# Side-chain swaps in a minibinder against ribosomal protein L30

The surface that the binder covered on 50S ribosomal protein L30, from a Candidatus Bathyarchaeota archaeon, was made mostly of loops, bordered by short stretches of strand and the end of a helix. It offered basic side chains alongside a segment rich in histidine, proline and glycine.

Target sequence: MAQIQSRAGCLLAVRVRGSSGVDDHTENILKTLGLKRVNMAKIFEDTPEIRGALRKVKDRVFWSEANSQILTKLFKARSNITDEYVKERFGVDIQNLSEMLTSGKLKPQELEAKGLKTIFHLHPPKGGFRGSLKNPEGRGGEVGYRRESFKQTIERMI

Starting binder, 91 residues: MKLKMTVEQAAELLGDFESYESWEDIEDAIMELIDDDDEEFVSAFMNAMDYFTLYAADDDDDEDDEEYRQAAKKFAEEFLERWEERLRRKQ

This is the structural model for those sequences.
């Protein structure tokens, strides 16, 4: 069997290219995913269906498995919630919420059911993108599944 | 009081920030618009824009672009008004 990476957990995806020149199929998939604007980021449950959808739009998004450190930063920087707000709804603070999401103990849908957003509007990266938005990571670019520098790229956008 | 930019200019920047590839490109656009290197104003505008993206930008599929533009315009008016108020206090 492959790496433990396939355990329950979540994905984080960011849209980085707009609708110009995009066919209707690709745009429809992006909208169904909830990624309707450039720099939108969303937390997804890690399922084969979601991974399949992200591969179909690989030229427009970059994505990877989320870790608790980046999710905690994301919630604190790009959401209007506090540790107190999270404790009231989930009985834990933001850091523990992030750990529960990445371990699979809590699903993104449960956040939405209690009124917490799983979609975030990021700003363009400080320092700009290091690679082309038209190429995947392995070919000098930024898009598609990220094996390296995912956290660093996200951190420059929050 | 001298306005650094018009409400329409500010609203256009807020509503179109997605067209910029980097944070610094937005700062450069602001400096070009005001034809000035007023770091205090640029920093205040960038902070206001960051706040706008947190609260005024809407990820709801049911909302149209006109509502987003109106939110940007209202936010721009409030920002510029607060900036003018700050300048008056320094006198």
């Amino acid at each position: 069997m492959a790496q433990i990476q396939s355990r329950a957990g979540c994905l984080l995806a960011v849209r980085v290219r707009g609708s110009s020149g995009v066919d209707d199929h690709t745009e429809n998939i992006l909208k169904t995913l909830g990624l309707k604007r450039v720099n939108m980021a969303k937390i997804f449950e890690d399922t084969p269906e979601i991974r399949g959808a992200l591969r179909k739009v690989k030229d427009r998004v970059f994505w990877s498995e989320a870790n608790s450190q980046i999710l905690t930063k994301l919630f604190k920087a790009r959401s209007n919630i506090t540790d107190e707000y999270v404790k009231e709804r989930f009985g834990v603070d933001i850091q523990n919420l992030s750990e529960m999401l990445t371990s699979g103990k809590l699903k993104p849908q449960e956040l939405e059911a209690k009124g917490l957003k799983t979609i975030f509007h990021l700003h363009p990266p400080k320092g700009g993108f290091r690679g082309s938005l038209k190429n995947p990571e392995g070919r000098g670019g930024e898009v598609g599944y990220r094996r390296e520098s995912f956290k660093q790229t996200i951190e420059r956008m929050i | 009081m001298k306005l650094k930019m018009t409400v329409e200019q500010a609203a256009e920047l807020l509503g179109d920030f997605e067209s910029y590839e980097s944070w610094e490109d937005i700062e450069d656009a602001i400096m070009e618009l005001i034809d000035d290197d007023d770091e205090e104003f640029v920093s205040a505008f960038m902070n206001a824009m960051d706040y706008f993206t947190l609260y005024a930008a809407d990820d709801d599929d049911d909302e149209d672009d006109e509502e987003y533009r109106q939110a940007a315009k209202k936010f721009a008016e409030e920002f510029l008004e607060r900036w003018e108020e700050r300048l008056r206090r320094k006198q």

In the starting complex, the binder's second helix lay against the target segment from His123 to Gly127, and its third helix met target Arg78 and Asn80. Its first and fourth helices converged on target Arg37. All structures and binding effects described here, however plausible, were predicted and not measured.

## Step 1: I26E

The swap I26E made a poorer predicted binder than the starting design. Ile26, in the binder's second helix, had rested against target Pro124, whereas the glutamate variant could not be placed with confidence. A proline ring offers a nonpolar face and nothing to balance a charge, which probably made it an unsuitable neighbour for a carboxylate. Isoleucine stayed.

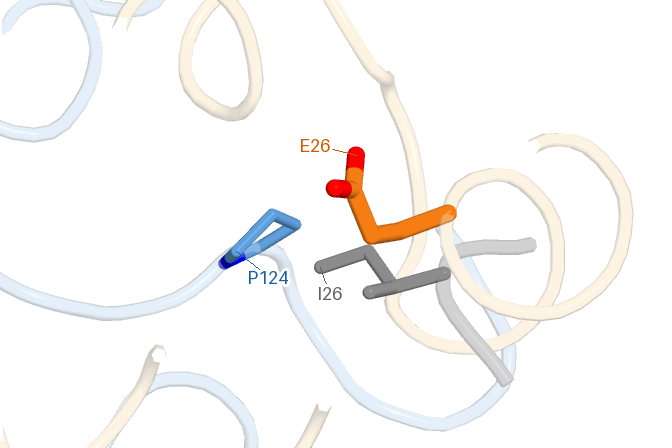
The I26E swap beside target Pro124, with the old side chain in gray, the new one in orange and the target in blue. Only one of the repeated predictions is pictured each time, with dashes for its possible hydrogen bonds; the description keeps to bonds found in a majority of the models.

## Step 2: E18Y

E18Y was predicted to be neutral and was not kept. In the binder's first helix, Glu18 had lain against target Arg37 and Val38 and formed a salt bridge with the arginine. Tyrosine instead made a hydrogen bond to target His121, while binder Phe17 gained contact with target His123. The new interactions apparently offset the lost ones.

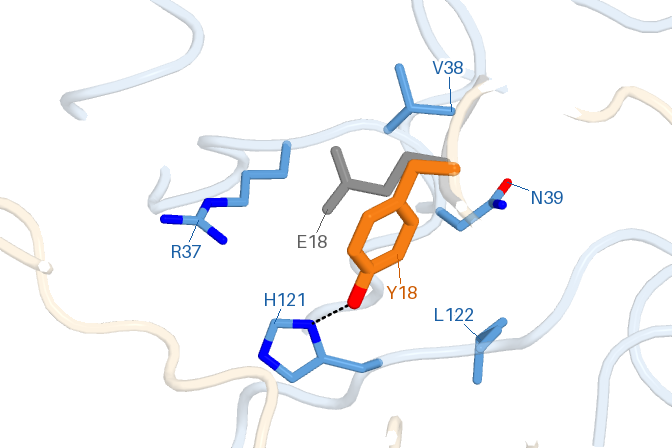
E18Y among target Arg37, Val38, Asn39 and His121.

## Step 3: E24D

With E24D, predicted affinity was about unchanged. Glu24, in the binder's second helix, had leaned on target Lys126 and hydrogen-bonded to the backbone of target Gly127. The shorter aspartate kept that bond but gave up the lysine contact, and binder Trp23 gained one with target Pro124. Either acid seemed to serve, and glutamate remained.

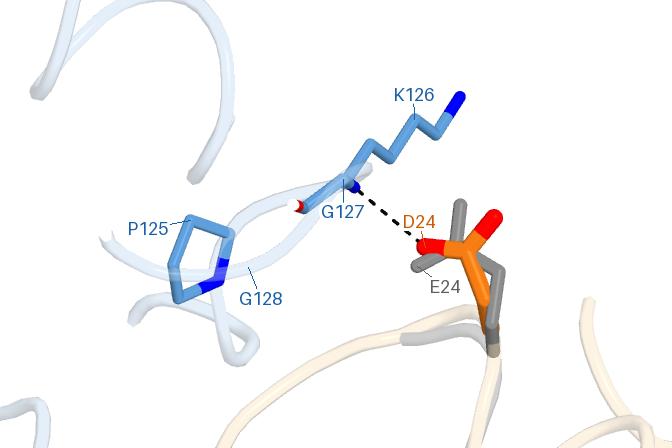
E24D beside the target loop from Pro125 to Gly128.

## Step 4: E24Y

The E24Y variant underperformed the starting design in silico and was dropped. No reliable arrangement emerged to replace the glutamate's contacts with target Lys126 and Gly127. Since aspartate had been tolerated, the loss of negative charge near the lysine, or the bulk of the ring, was a plausible cause.

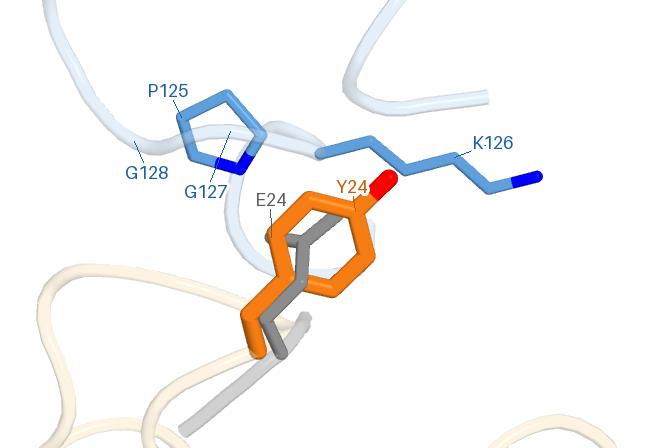
E24Y with target Lys126, Gly127 and their loop neighbours.

## Step 5: D61Y

D61Y left predicted binding much as it was, and was not adopted. Asp61, in a binder loop, had only grazed target Lys36, and tyrosine was similarly marginal at target Arg37. That arginine gained a hydrogen bond from binder Tyr68 but lost its salt bridge to binder Asp65, perhaps an even exchange.

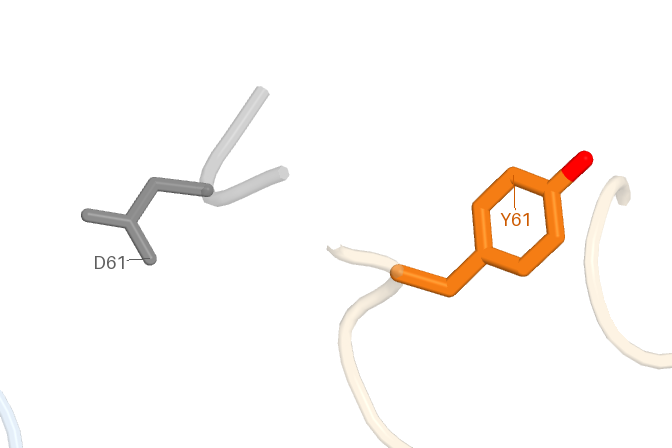
D61Y, with the old binder laid onto the new pose and no target residue close enough to draw.

## Step 6: E21S

After E21S, the design was about as likely to bind, by the model. Both side chains at this binder loop position merely skirted target Pro124, Pro125, Gly128 and Phe129. The charge seemed to contribute little there, and the starting sequence remained the best design so far.

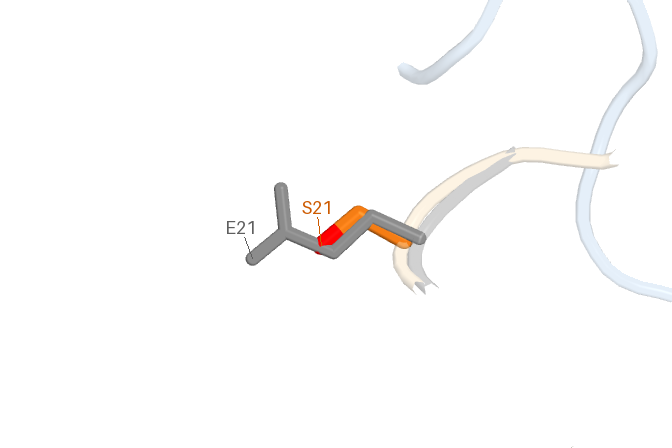
E21S, with no target residue near enough to be shown.

## Step 7: A57S

The predicted effect of A57S was neutral. Binder Ala57, in the loop after the third helix, sat against target His121, and serine did the same. The added hydroxyl evidently fitted but found no new partner on the target, so alanine was retained.

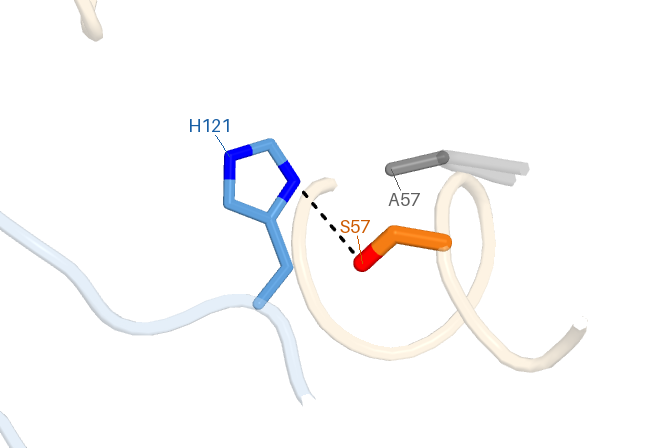
A57S next to target His121.

## Step 8: F17T

F17T performed on a par with the starting design in silico and was set aside. Phe17, in the binder's first helix, had brushed target Leu122 and Pro124, while threonine brushed target Asn39 and Pro124. With the ring so loosely engaged in this design, there was probably little to lose.

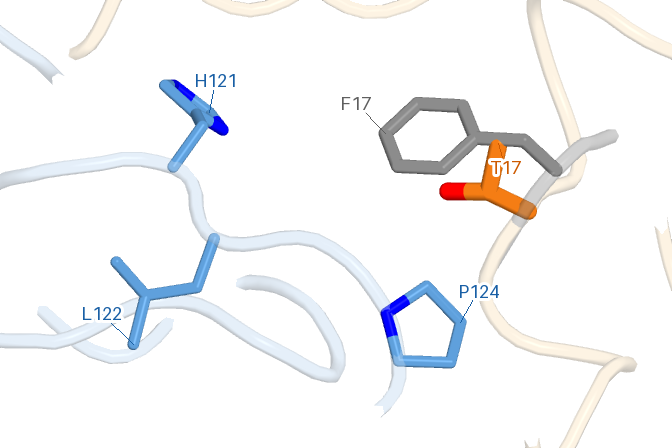
F17T near target His121, Leu122 and Pro124.

## Step 9: E18S, Y20R and E24D

Made together, E18S, Y20R and E24D decreased predicted affinity, and none was carried forward. Binder Glu18 had engaged target Arg37 and Val38, loop residue Tyr20 had lightly touched target Pro124, and Glu24 had met target Lys126 and Gly127. The variant's position on the target was uncertain. Removing an acid and adding an arginine may have been unfavorable against a basic surface. E24D alone had been neutral, but the other two swaps were not tested separately, so the loss could not be assigned to any one.

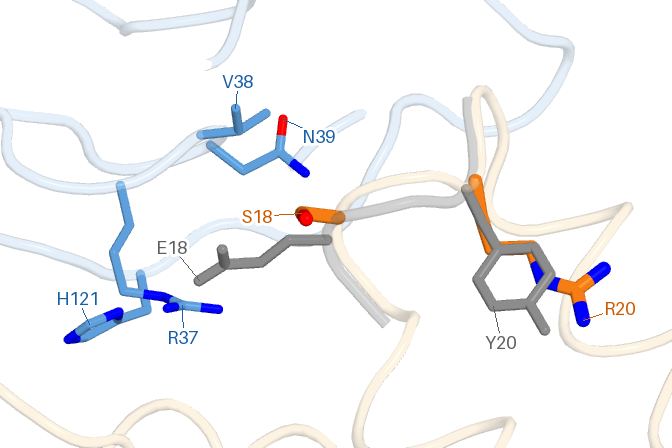
E18S and Y20R with target Arg37, Val38, Asn39 and His121.

## Step 10: E24L

E24L was predicted to be deleterious and was discarded. The complex no longer had a dependable geometry, and a leucine side chain could not supply the glutamate's hydrogen bond to target Gly127. Leucine and tyrosine had now both fallen short where aspartate had held level. This suggested that an acid beside target Lys126 mattered more than its exact length.

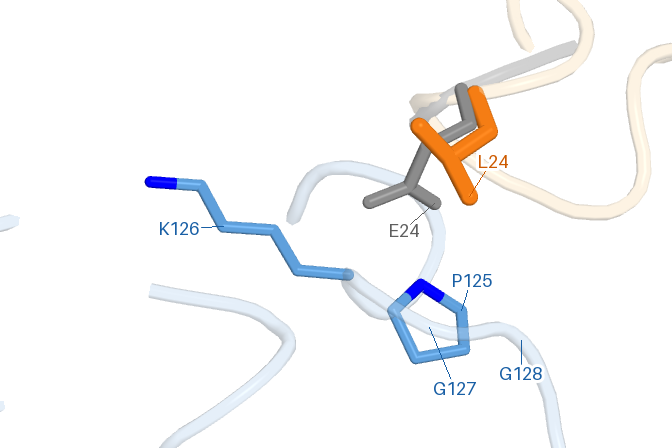
E24L, laid onto the earlier design's pose, beside target Pro125 to Gly128.

## Step 11: D50H

D50H made the design less likely to bind, by the model. Asp50, in the binder's third helix, had formed a salt bridge with target Arg78, and with histidine no binding mode was assigned confidently. Histidine is mostly uncharged at neutral pH and cannot pair with arginine as a carboxylate does, a likely reason for the decline. Aspartate was kept.

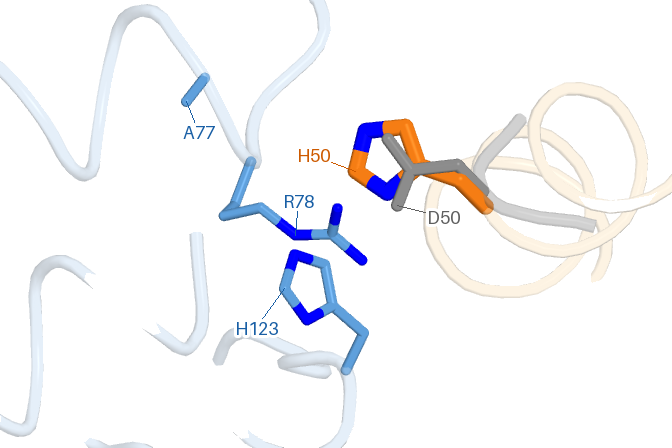
D50H, overlaid on the earlier design's pose, with target Ala77, Arg78 and His123.

## Step 12: E63Y

Predicted affinity hardly moved with E63Y, which was not taken up. Neither glutamate nor tyrosine at this binder loop position made a lasting contact with the target, consistent with a site outside the working interface.

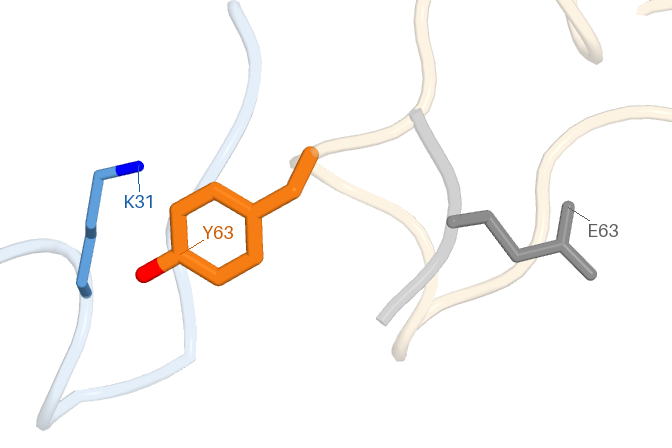
E63Y and target Lys31, with the old binder laid onto the new pose.

## Step 13: L54I

L54I gave a better predicted binder, which became the best design so far. In the binder's third helix, leucine and isoleucine both lay against target Arg78, so the contacts did not explain the gain. Isoleucine branches closer to the backbone and may have fitted the nonpolar stem of the arginine more snugly.

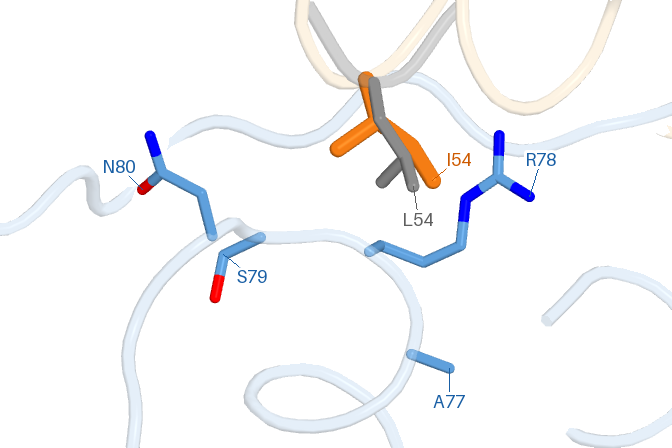
L54I beside target Ala77, Arg78, Ser79 and Asn80.

## Step 14: E18W

Added to the L54I design, E18W was predicted to be neutral and was not retained. Here binder Glu18 had a salt bridge to target Arg37, and it both touched target Val38 and hydrogen-bonded to its backbone. Tryptophan kept only the packing against the valine, and binder Tyr68 lost its contact with target Arg37. As with tyrosine, the glutamate's polar interactions appeared dispensable, while a large ring brought no net advantage.

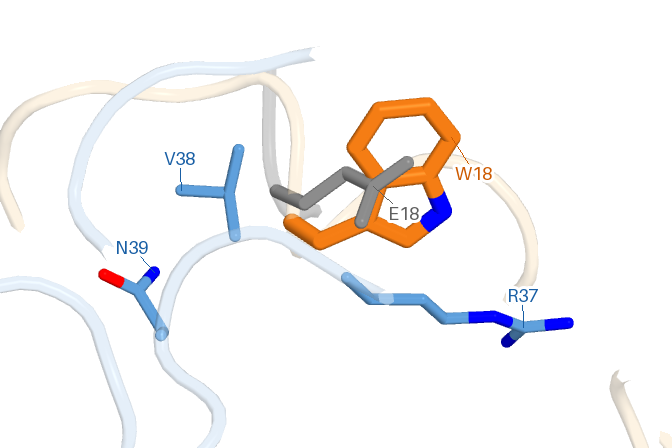
E18W with target Arg37, Val38 and Asn39.

## Step 15: S22L

With S22L, predicted affinity decreased sharply. Ser22, in the loop leading into the binder's second helix, had made only glancing contact with target Pro124, Pro125 and Gly128, and the leucine variant had no trustworthy placement. Such light contacts did not account for so large a loss. Leucine may have crowded the target loop, or serine may have been capping the start of the helix, as it often does. The L54I design stood.

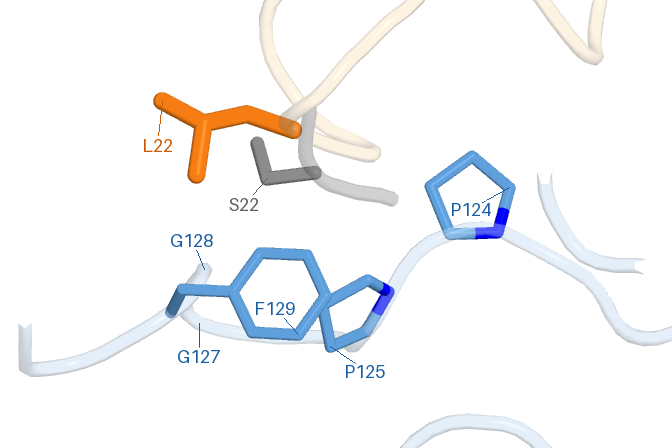
S22L near target Pro124, Pro125, Gly128 and Phe129.

## Step 16: G15F, Y20F and T53W

The combination of G15F, Y20F and T53W outperformed the best design so far in silico, and all three swaps were carried forward with L54I.

The contacts changed most in the binder's third helix. Thr53 had hydrogen-bonded to target Arg78, whereas Trp53 lay against target Arg37 and His121. It also made a hydrogen bond from its own backbone to that histidine, and another to the backbone of target Leu122. An indole suits such a site because it combines a broad face for arginine and histidine with a hydrogen-bond donor. Elsewhere, binder Phe17 and Asp50 both gained contact with target His123.

Phe15, in the binder's first helix, only grazed target Arg37, as glycine had. Binder Phe20 stayed at the fringe, near target Pro124 and now Asn39. Tryptophan thus had the richest new contacts, but no variant isolated it, and the gain belonged to the three swaps together.

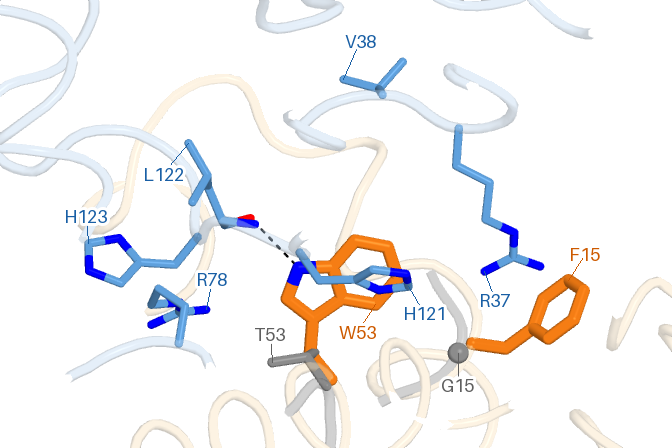
T53W and G15F with target Arg37, Arg78, His121, Leu122 and His123.

## Step 17: W23Y

W23Y produced a poorer predicted binder, so tryptophan stayed. In the binder's second helix, tyrosine preserved the packing against target His123 and Lys126 and the main-chain hydrogen bond with target Pro125. However, binder Asp50 lost its contact with target His123. The smaller ring may have covered the loop less fully or supported the histidine less well, even with the same partners.

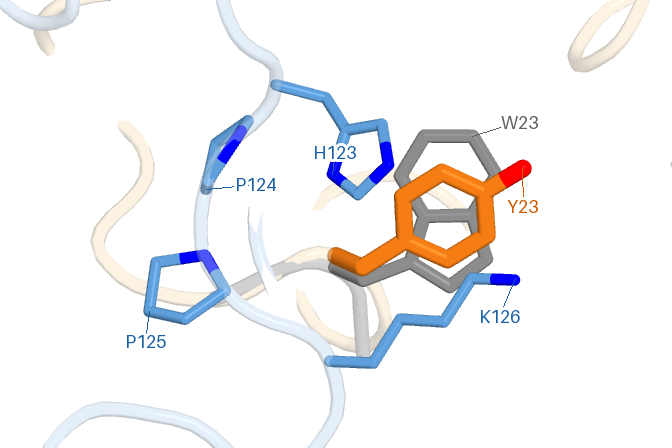
W23Y against target His123, Pro124, Pro125 and Lys126.

## Step 18: E18A

E18A was predicted to be beneficial and was kept. By this stage binder Glu18 still touched target Arg37 and Val38 and bonded to the valine's backbone, but it no longer formed the salt bridge. Alanine exchanged those contacts for a hydrogen bond between its own backbone and target Asn39. A small side chain may have let the first helix settle closer, which the neutral aromatic swaps would not have encouraged. Serine, also small, had appeared in an unfavorable combination, but with other swaps and in an earlier design, so the benefit may have depended on context.

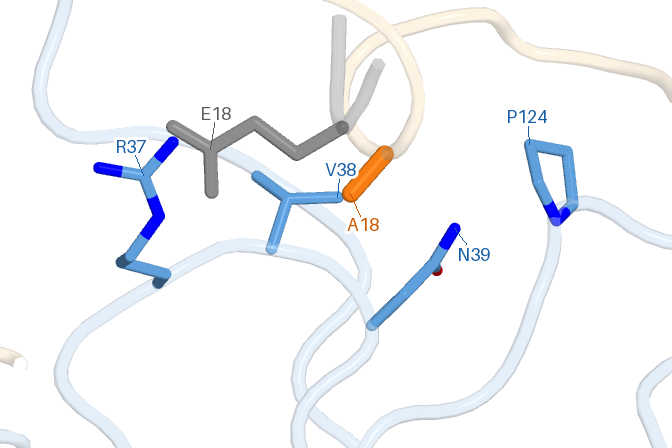
E18A with target Arg37, Val38, Asn39 and Pro124.

## The design with G15F, E18A, Y20F, T53W and L54I

The best design overall carried these five swaps. It was a far better predicted binder than the starting design, and its interface was modelled with confidence.

Final sequence: MKLKMTVEQAAELLFDFASFESWEDIEDAIMELIDDDDEEFVSAFMNAMDYFWIYAADDDDDEDDEEYRQAAKKFAEEFLERWEERLRRKQ

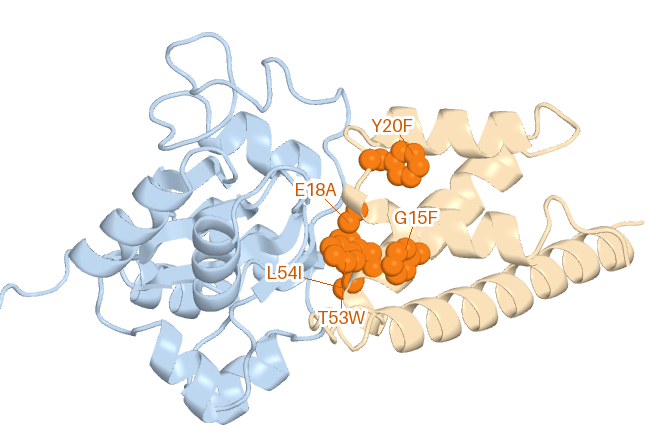
The whole final complex, with the target in pale blue, the binder in pale orange and the side chains changed by G15F, E18A, Y20F, T53W and L54I as orange spheres.

## What the predictions favored on this target

Along the target loop from His123 to Gly127, the predictions favored nonpolar cover with an acid at its edge. Binder Trp23 lay on target His123 and Lys126, Ile26 on target Pro124, and Phe17 on both the histidine and that proline. Binder position 24 accepted glutamate or aspartate, either of which reached the backbone of target Gly127.

The target's arginines were met with both charge and packing. Arg78 paired with binder Asp50 and lay against Ile54, which was preferred to leucine, while neighbouring binder Tyr55 covered target Asn80. Target Arg37 paired with binder Asp65 and touched Tyr68 and Trp53. That tryptophan, favored in company with Phe15 and Phe20, also reached target Met40, His121 and Leu122. In this setting, alanine was preferred to glutamate at binder position 18.

The predictions argued against a charge at binder position 26, large uncharged residues at 24, histidine in place of the acid at 50, a smaller ring at 23 and, most strongly, leucine in place of the small Ser22. The swaps tried at binder loop positions 21, 57, 61 and 63 made little predicted difference.